Mutating an antibody Fv against a chagasin domain protein

The target was a proteinase inhibitor I42 chagasin domain-containing protein from Francisellaceae, possibly just one domain of it. The site lay mostly on its beta strands, with neighbouring loops and a helical tyrosine, and mixed acidic, basic and hydrophobic side chains. Every structure and effect described here was computed, and none was measured.

Target sequence: MFRVLGILLVFAPSFALAEMTQKYIDSIYTKPIFLDGNHKTINIALPVDSTDGYRWFLVSPDYDYIRPVSYEHESANIEKSKYGGLDSFKLRAHDRFKKAPQKIILHFECFRPFESNPKIFKKDIIVLSLLN

Starting Fv: VH: EVQLVQSGAEVKKPGASVKVSCKASGYTLIDYSMHWVRQAPGQGLEWIGYIYLLVIFITYRRKFQGRVTMTADTSTSTVYMELSSLRSEDTAVYYCARLDVLLIVIDYWGQGTLVTVSS VL: DVQVTQSPSSLSASVGDRVTITCRSSQSLRDLDGIKFLSWYLHKPGKAPQLLIYEASTRASGVPDRFSGSGSGTDFTLTISSLQPEDFATYYCQQYESFPFTFGQGTKVEIK

Folding the sequences together gives this model.
Amino acid sequence: MFRVLGILLVFAPSFALAEMTQKYIDSIYTKPIFLDGNHKTINIALPVDSTDGYRWFLVSPDYDYIRPVSYEHESANIEKSKYGGLDSFKLRAHDRFKKAPQKIILHFECFRPFESNPKIFKKDIIVLSLLN
Amino acid sequence: EVQLVQSGAEVKKPGASVKVSCKASGYTLIDYSMHWVRQAPGQGLEWIGYIYLLVIFITYRRKFQGRVTMTADTSTSTVYMELSSLRSEDTAVYYCARLDVLLIVIDYWGQGTLVTVSS
Amino acid sequence: DVQVTQSPSSLSASVGDRVTITCRSSQSLRDLDGIKFLSWYLHKPGKAPQLLIYEASTRASGVPDRFSGSGSGTDFTLTISSLQPEDFATYYCQQYESFPFTFGQGTKVEIK
């Protein structure tokens, strides 16, 4: 059952950036991503409070099946974005991932990298392969 | 099938605003970013910015910041781009365009909306 | 910002000719693991732009095999092996490695 709730952006507050919460992070990317024979690359875009020093990290990916090929951080340049930035990861699936129906989980962590004992937000994203 | 159907042509005076709609069908609006691109007469294509509902993120190219607003209504599967303080150089065909998350490229475009700014 | 520049700005050719259009980026587009984030579009007046090529060399679904793309680094080409009457159009390259997305100025292909 897929959710559509909570993504209606008719009117964002003009003055306030929302504080990142694990509850919000849990609510995005709840559907598996399907890679079929014509698709080799996916873009995972994750919201981030970049004004407070947070960044997303891809944690120990299974390089035999999927690996990062690029990363871009965007800072919001308008007040209507809910958070101050967006971390985008372009990932490449190896052909062997599509030799059989397979499941991998992408693990992401968001934290301030130079802080002792940082608060960590976590996101797991399920990727399923389809044959060929 | 994926379709992006835009609102009709507009004629505006300098200083006015225009709001162009883009109704998406054949896919779930929130799962893809929607980009806006324009083409002035005799010019190439110019990227304006995008809205990505899944992650509640909007950004605009610097030259449009302060004059452009992108919004969406998920109940009607429609995104909007509003451009204010119109000038004659804003005369262009405005396109909405979907980014395919799996190809990481714009794959479907609307038919375009001509906006003419004249006195 | 990454700029992409096309050459030529226009050309005239006959049906059946081989046509080559070049696109040069101001920075090397990342060629990590064989990925080149460059696309080509066909645009006819009054119509929506149409994706032809992505990842520099992969044809989009439904695109005839007379269209091919190649290149890496800063230099990319679109080739039409045998020009057809319906290929009269303006062609744009686009980089999508980083924001802002940028397009070449276009190459108008006119049939003699």
């Amino acid at each position: 059952m897929f959710r559509v709730l909570g993504i209606l952006l008719v009117f964002a507050p003009s003055f306030a950036l929302a504080e990142m919460t694990q509850k919000y992070i849990d609510s995005i990317y709840t559907k598996p991503i399907f890679l079929d024979g014509n698709h080799k690359t996916i873009n995972i875009a994750l919201p981030v409070d970049s004004t407070d020093g947070y960044r997303w990290f891809l944690v120990s990916p299974d390089y035999d099946y999927i690996r990062p090929v690029s990363y871009e951080h965007e800072s919001a340049n308008i007040e209507k974005s809910k958070y101050g930035g967006l971390d985008s990861f372009k990932l490449r699936a190896h052909d062997r991932f599509k030799k059989a129906p397979q499941k991998i989980i992408l693990h992401f962590e968001c934290f301030r990298p130079f802080e002792s004992n940082p608060k960590i937000f976590k996101k797991d994203i399920i990727v399923l392969s389809l044959l060929n | 099938e994926v379709q992006l159907v835009q609102s009709g042509a507009e004629v505006k005076k300098p200083g006015a605003s225009v709001k162009v709609s883009c109704k998406a069908s054949g896919y779930t609006l929130i799962d893809y970013s929607m980009h806006w691109v324009r083409q002035a007469p005799g010019q190439g294509l110019e990227w304006i910015g995008y809205i990505y509902l899944l992650v509640i993120f909007i950004t605009y190219r610097r030259k449009f910041q302060g004059r452009v607003t992108m919004t969406a209504d998920t109940s009607t599967s429609t995104v909007y781009m509003e451009l204010s303080s119109l000038r004659s150089e804003d005369t262009a065909v405005y396109y909405c365009a979907r980014l395919d998350v799996l190809l990481i490229v714009i794959d479907y475009w609307g038919q375009g909306t001509l906006v003419t700014v004249s006195s | 910002d990454v700029q992409v520049t096309q050459s030529p700005s226009s050309l005239s050719a006959s049906v059946g000719d081989r046509v080559t259009i070049t696109c040069r980026s101001s920075q090397s587009l990342r060629d990590l693991d064989g990925i080149k984030f460059l696309s080509w579009y066909l645009h006819k007046p009054g119509k929506a732009p149409q994706l032809l090529i992505y990842e520099a060399s992969t044809r989009a679904s439904g695109v005839p095999d007379r269209f091919s793309g190649s290149g890496s680094g800063t230099d990319f080409t679109l080739t039409i092996s045998s020009l057809q009457p319906e290929d009269f159009a303006t062609y744009y390259c686009q980089q999508y490695e980083s924001f802002p997305f940028t397009f070449g100025q276009g190459t108008k292909v006119e049939i003699k």

Residues are numbered sequentially along each chain, without an antibody numbering scheme. Antibody residues are marked heavy or light. Each mutant was made from the best design so far, the incumbent, and compared with it.

Heavy I58E was predicted to weaken binding. The isoleucine, in CDR-H2, had rested against target I78, and the mutant could not be placed reliably. Putting a charge into a hydrophobic contact was a plausible cause.

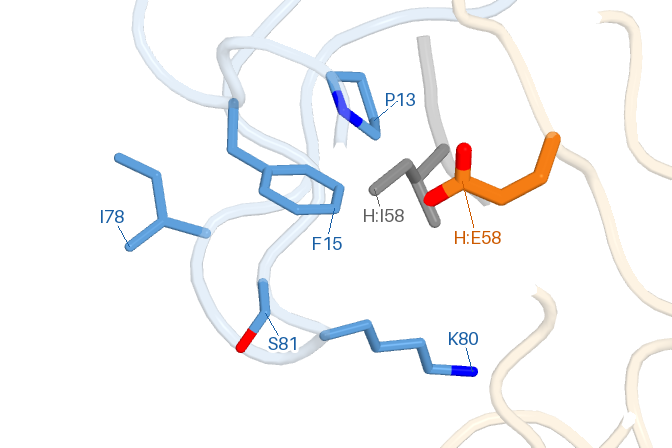
Heavy I58E, with the old side chain gray, the new one orange, and target residues including I78, K80 and S81 blue. These views use one predicted model apiece and draw its polar contacts as dashes; the text follows the consensus of the predictions, so the two can differ.

For light F37W, the predicted effect was negative. This CDR-L1 phenylalanine had lain against target K90. The larger indole may not have fitted there, although no dependable model of the complex emerged to show it.

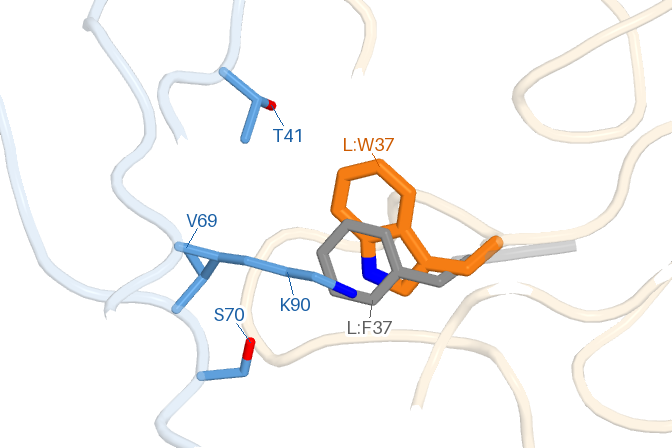
Light F37W with target T41, V69, S70 and K90.

Heavy L54N was predicted to weaken binding. In CDR-H2, the leucine had touched target I28 and Y29 while its backbone hydrogen-bonded to target Y24. The mutant's placement was uncertain, but a polar amide probably suited that hydrophobic patch poorly.

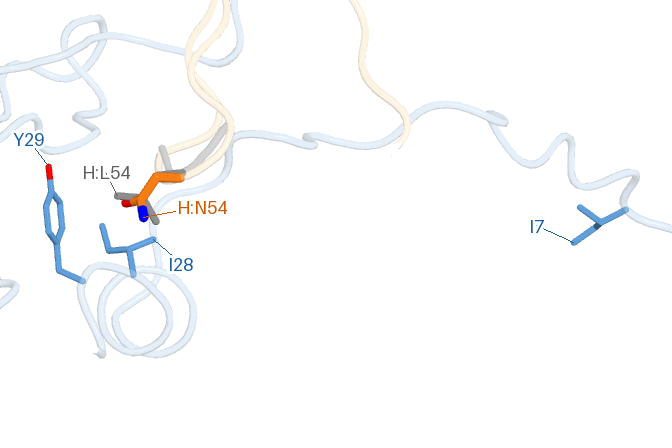
Heavy L54N with target I28 and Y29.

The predicted effect of light I35T was negative. The CDR-L1 isoleucine had packed against target V69 and R92. Threonine, smaller and more polar, presumably covered them less well, though the mutant gave no trustworthy binding geometry.

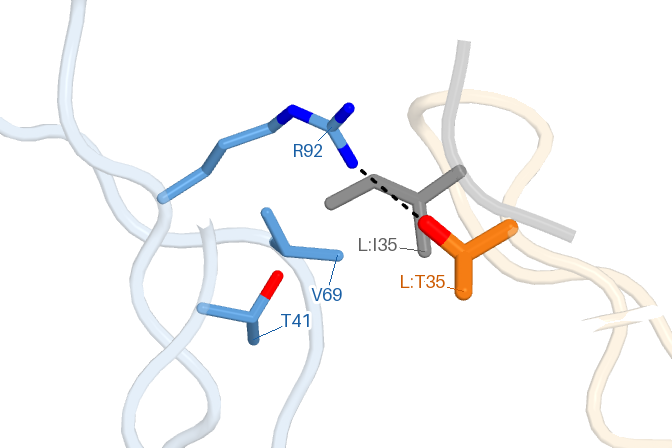
Light I35T with target T41, V69 and R92.

Heavy I56D was predicted to strengthen binding, and the mutant became the incumbent. Where this CDR-H2 isoleucine had simply leaned on target Y24, aspartate hydrogen-bonded to it. The aspartate also lay against target K82, with a hydrogen bond between their backbones, and heavy I58 gained contact with target K80. A small acidic residue seemed to suit a spot between a tyrosine and a lysine-bearing loop.

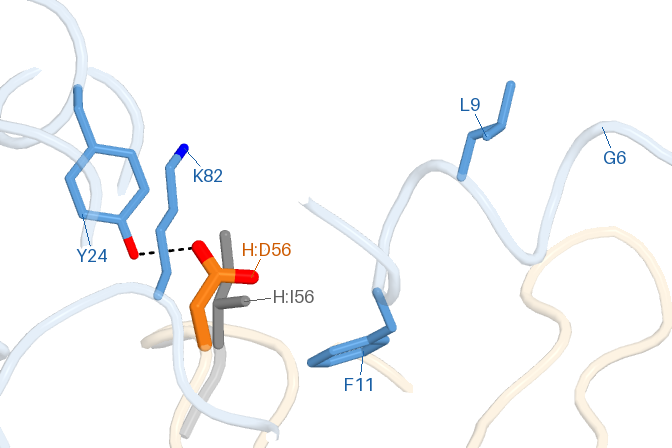
Heavy I56D with target Y24 and K82.

Heavy Y50F had a strongly negative predicted effect. The CDR-H2 tyrosine had both touched and hydrogen-bonded to target E74, and the mutant had no convincing docked arrangement. Phenylalanine lacks only the hydroxyl, which pointed to that hydrogen bond as an important anchor.

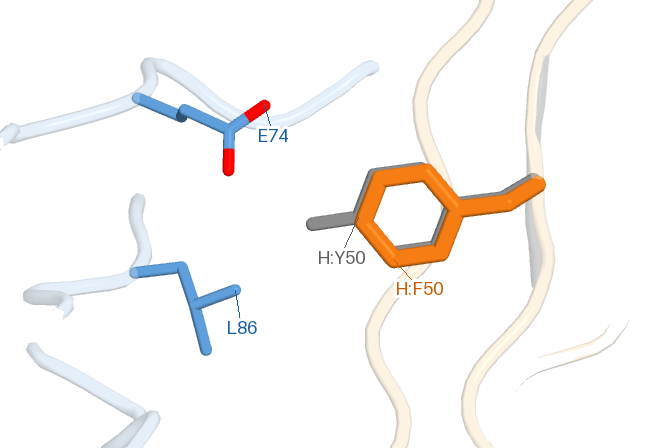
Heavy Y50F, laid onto the earlier design's pose, with target E74 and L86.

Light F99K was predicted to strengthen binding greatly, and it joined heavy I56D in the incumbent. The CDR-L3 phenylalanine had packed against target E74 and hydrogen-bonded through its backbone to target E72. Lysine kept these contacts, lay along target E72 as well, and formed salt bridges with both glutamates. Heavy T59 also gained a hydrogen bond to the backbone of target S75. The likely explanation was that an acidic patch now had a positive partner.

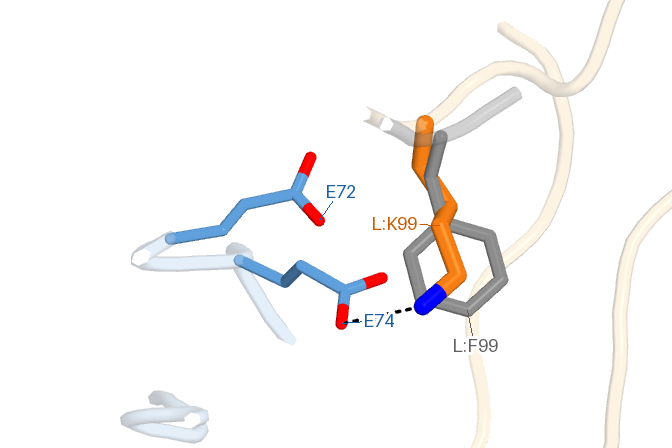
Light F99K with target E72 and E74.

With light L32V, the predicted effect was neutral, so the incumbent stayed. The CDR-L1 leucine had only grazed target P68 and V69, and valine made no consistent contact. There was apparently little to lose.

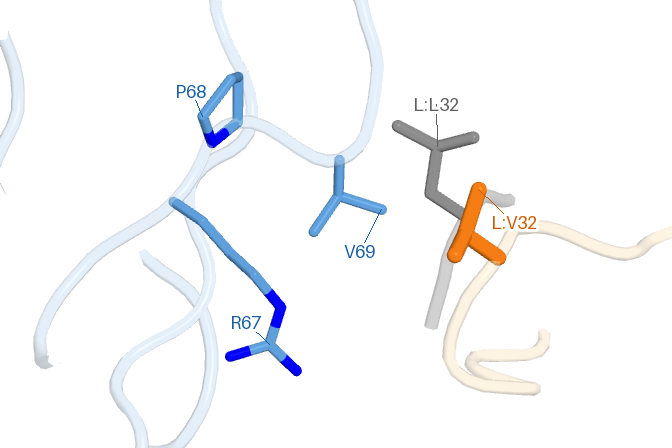
Light L32V with target R67, P68 and V69.

Light D33G left predicted binding about the same and was not kept. This CDR-L1 position gave up a salt bridge with target R67 and contact with target V69, while the glycine backbone hydrogen-bonded to target R92. Other contacts shifted in both chains, and the gains may have offset the losses.

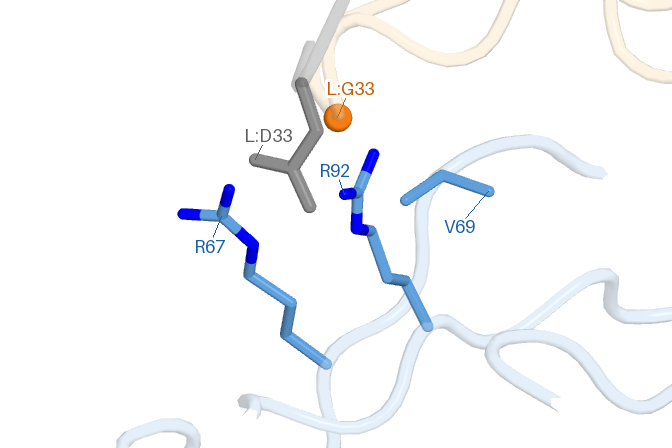
Light D33G with target R67, V69 and R92.

Light K99W was predicted to weaken binding sharply. Tryptophan retained the backbone hydrogen bond to target E72 and the packing against target E74, but the salt bridges disappeared. So did hydrogen bonds from heavy I58 and T59 to the target backbone. Aromatic bulk appeared to be no substitute for charge.

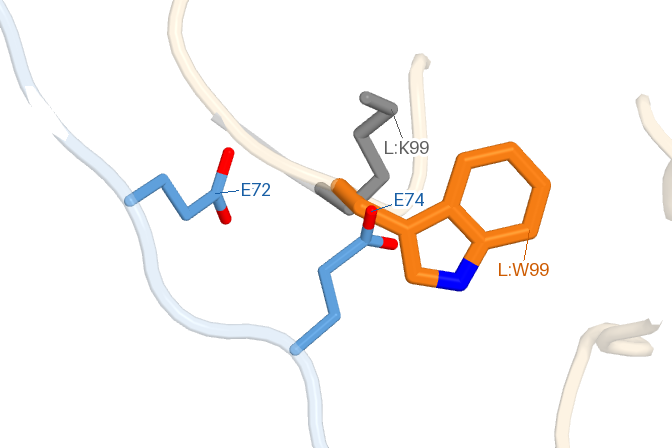
Light K99W with target E72 and E74.

For light I35Y, the predicted effect was neutral, and isoleucine remained. Tyrosine stayed against target R92 but left target V69, and light E55 lost its polar contacts with target T41 and R92. Taken with the earlier threonine mutant, this suggested that the position needed a sizeable nonpolar surface more than one exact shape.

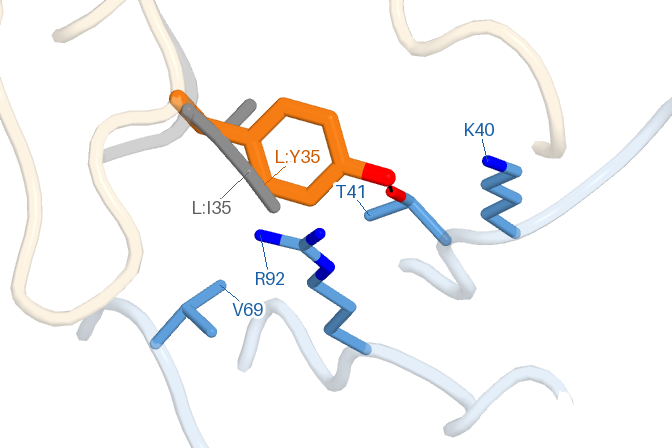
Light I35Y with target T41, V69 and R92.

Heavy I58T made little difference to predicted binding and was set aside. Like the incumbent's isoleucine, threonine touched target K80 and used its backbone to hydrogen-bond to target N77 and S81. The bond from heavy D56 to target Y24 vanished without evident cost. An uncharged, beta-branched residue may have sufficed where glutamate had not, although glutamate was tried in the starting design, whose contacts here differed.

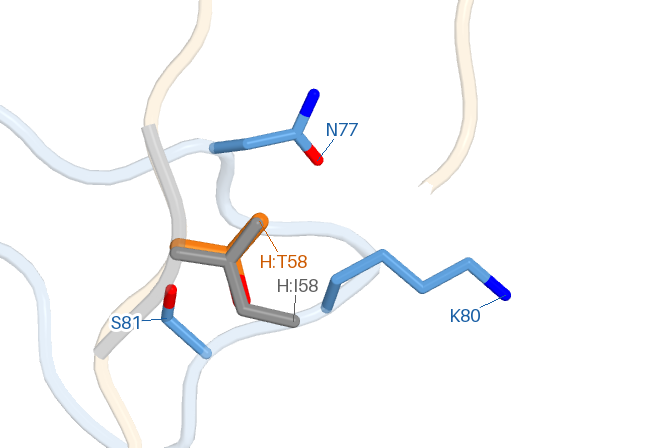
Heavy I58T with target N77, K80 and S81.

The predicted effect of light L32F was neutral, leaving the incumbent in place. Phenylalanine settled against target V69 and S70, where leucine had hardly reached the surface. Since neither shrinking nor enlarging the side chain mattered, the position looked peripheral.

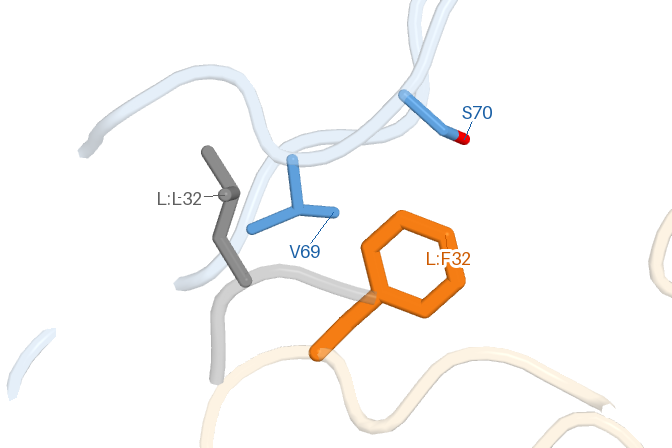
Light L32F, with the old binder laid onto the new pose, beside target V69 and S70.

Heavy L102F was predicted to leave binding essentially unchanged and was not carried forward. In CDR-H3, phenylalanine kept leucine's contact with target H39 and also reached target I33 and I42. The contacts did not explain why this extra packing brought no benefit.

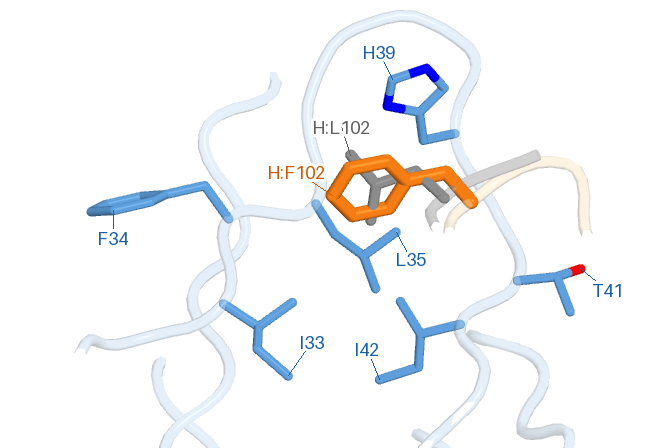
Heavy L102F with target I33, H39 and I42.

For heavy F57K, the predicted effect was strongly negative. The CDR-H2 ring had spread across target E74, S75, A76, G85 and L86. Of these, lysine kept only E74 and L86, while adding a hydrogen bond to the backbone of target G84. Neighbouring heavy D56 and I58 lost contacts too. The broad ring probably helped seat the loop, which a flexible cation could not do even beside a glutamate.

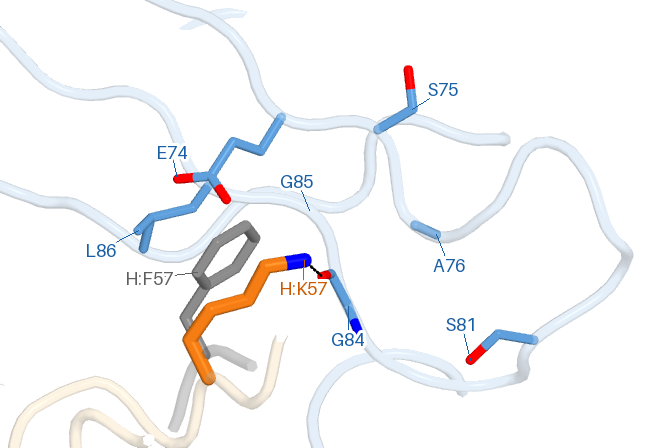
Heavy F57K with target E74, S75, A76, G84, G85 and L86.

Light K99Y was predicted to weaken binding. Tyrosine still touched target E74 but lost the salt bridges and the backbone hydrogen bond to target E72. Phenylalanine, tryptophan and tyrosine had all fallen short of lysine here, supporting the inference that charge mattered.

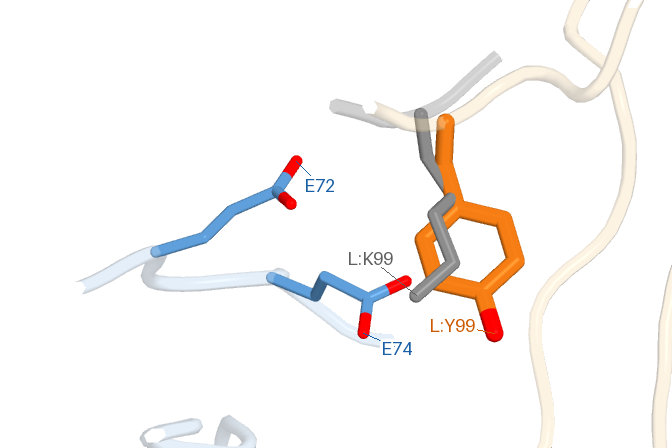
Light K99Y with target E72 and E74.

Heavy Y50R had a negative predicted effect. Arginine made a salt bridge with target E74 in place of tyrosine's hydrogen bond and packing. Some contacts appeared elsewhere, but heavy F57 lost target S75, and heavy I58 lost target N77 and K80. Together with the phenylalanine mutant, this suggested that the position used both the ring and its hydroxyl.

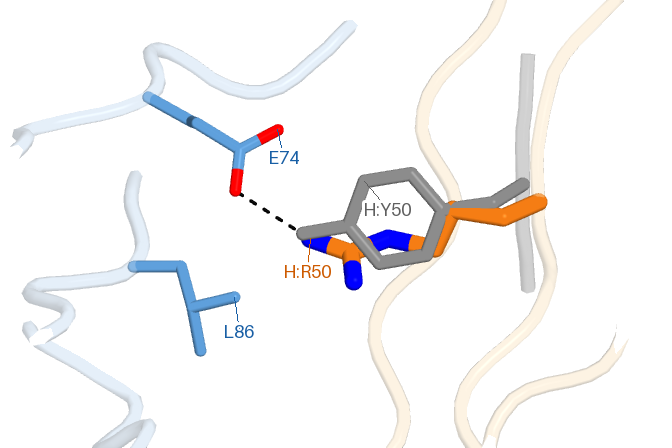
Heavy Y50R with target E74 and L86.

The best design in the series was heavy I56D + light F99K. It was predicted to bind far more strongly than the starting Fv, and its interface was modelled with moderate confidence.

Final Fv: VH: EVQLVQSGAEVKKPGASVKVSCKASGYTLIDYSMHWVRQAPGQGLEWIGYIYLLVDFITYRRKFQGRVTMTADTSTSTVYMELSSLRSEDTAVYYCARLDVLLIVIDYWGQGTLVTVSS VL: DVQVTQSPSSLSASVGDRVTITCRSSQSLRDLDGIKFLSWYLHKPGKAPQLLIYEASTRASGVPDRFSGSGSGTDFTLTISSLQPEDFATYYCQQYESKPFTFGQGTKVEIK

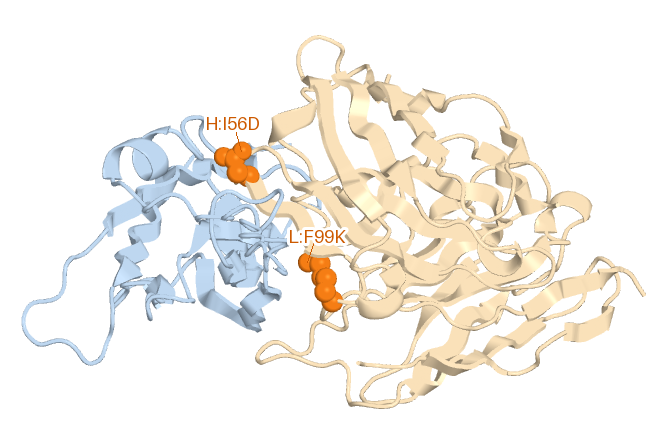
The whole final complex, with the target pale blue, the Fv pale orange, and the side chains of heavy I56D + light F99K as orange spheres.

Against this target, the predictions favored specific partners for target E72 and E74: lysine at light 99 for salt bridges, tyrosine at heavy 50 for a hydrogen bond with packing, and phenylalanine at heavy 57 to cover the adjoining surface out to target L86. They also preferred aspartate over isoleucine at heavy 56, beside target Y24 and K82. Supporting contacts were best served by leucine at heavy 54, isoleucine or threonine at heavy 58, isoleucine or tyrosine at light 35, and phenylalanine at light 37. Light 32, light 33 and heavy 102 tolerated the mutations tried but gained nothing from them.

The predictions disfavored aromatics at light 99, removal of the hydroxyl at heavy 50, and replacing the rings at heavy 50 or 57 with positive charges, despite the nearby target glutamate. They also argued against asparagine at heavy 54, glutamate at heavy 58, threonine at light 35 and tryptophan at light 37, each a more polar or bulkier residue at a packing position.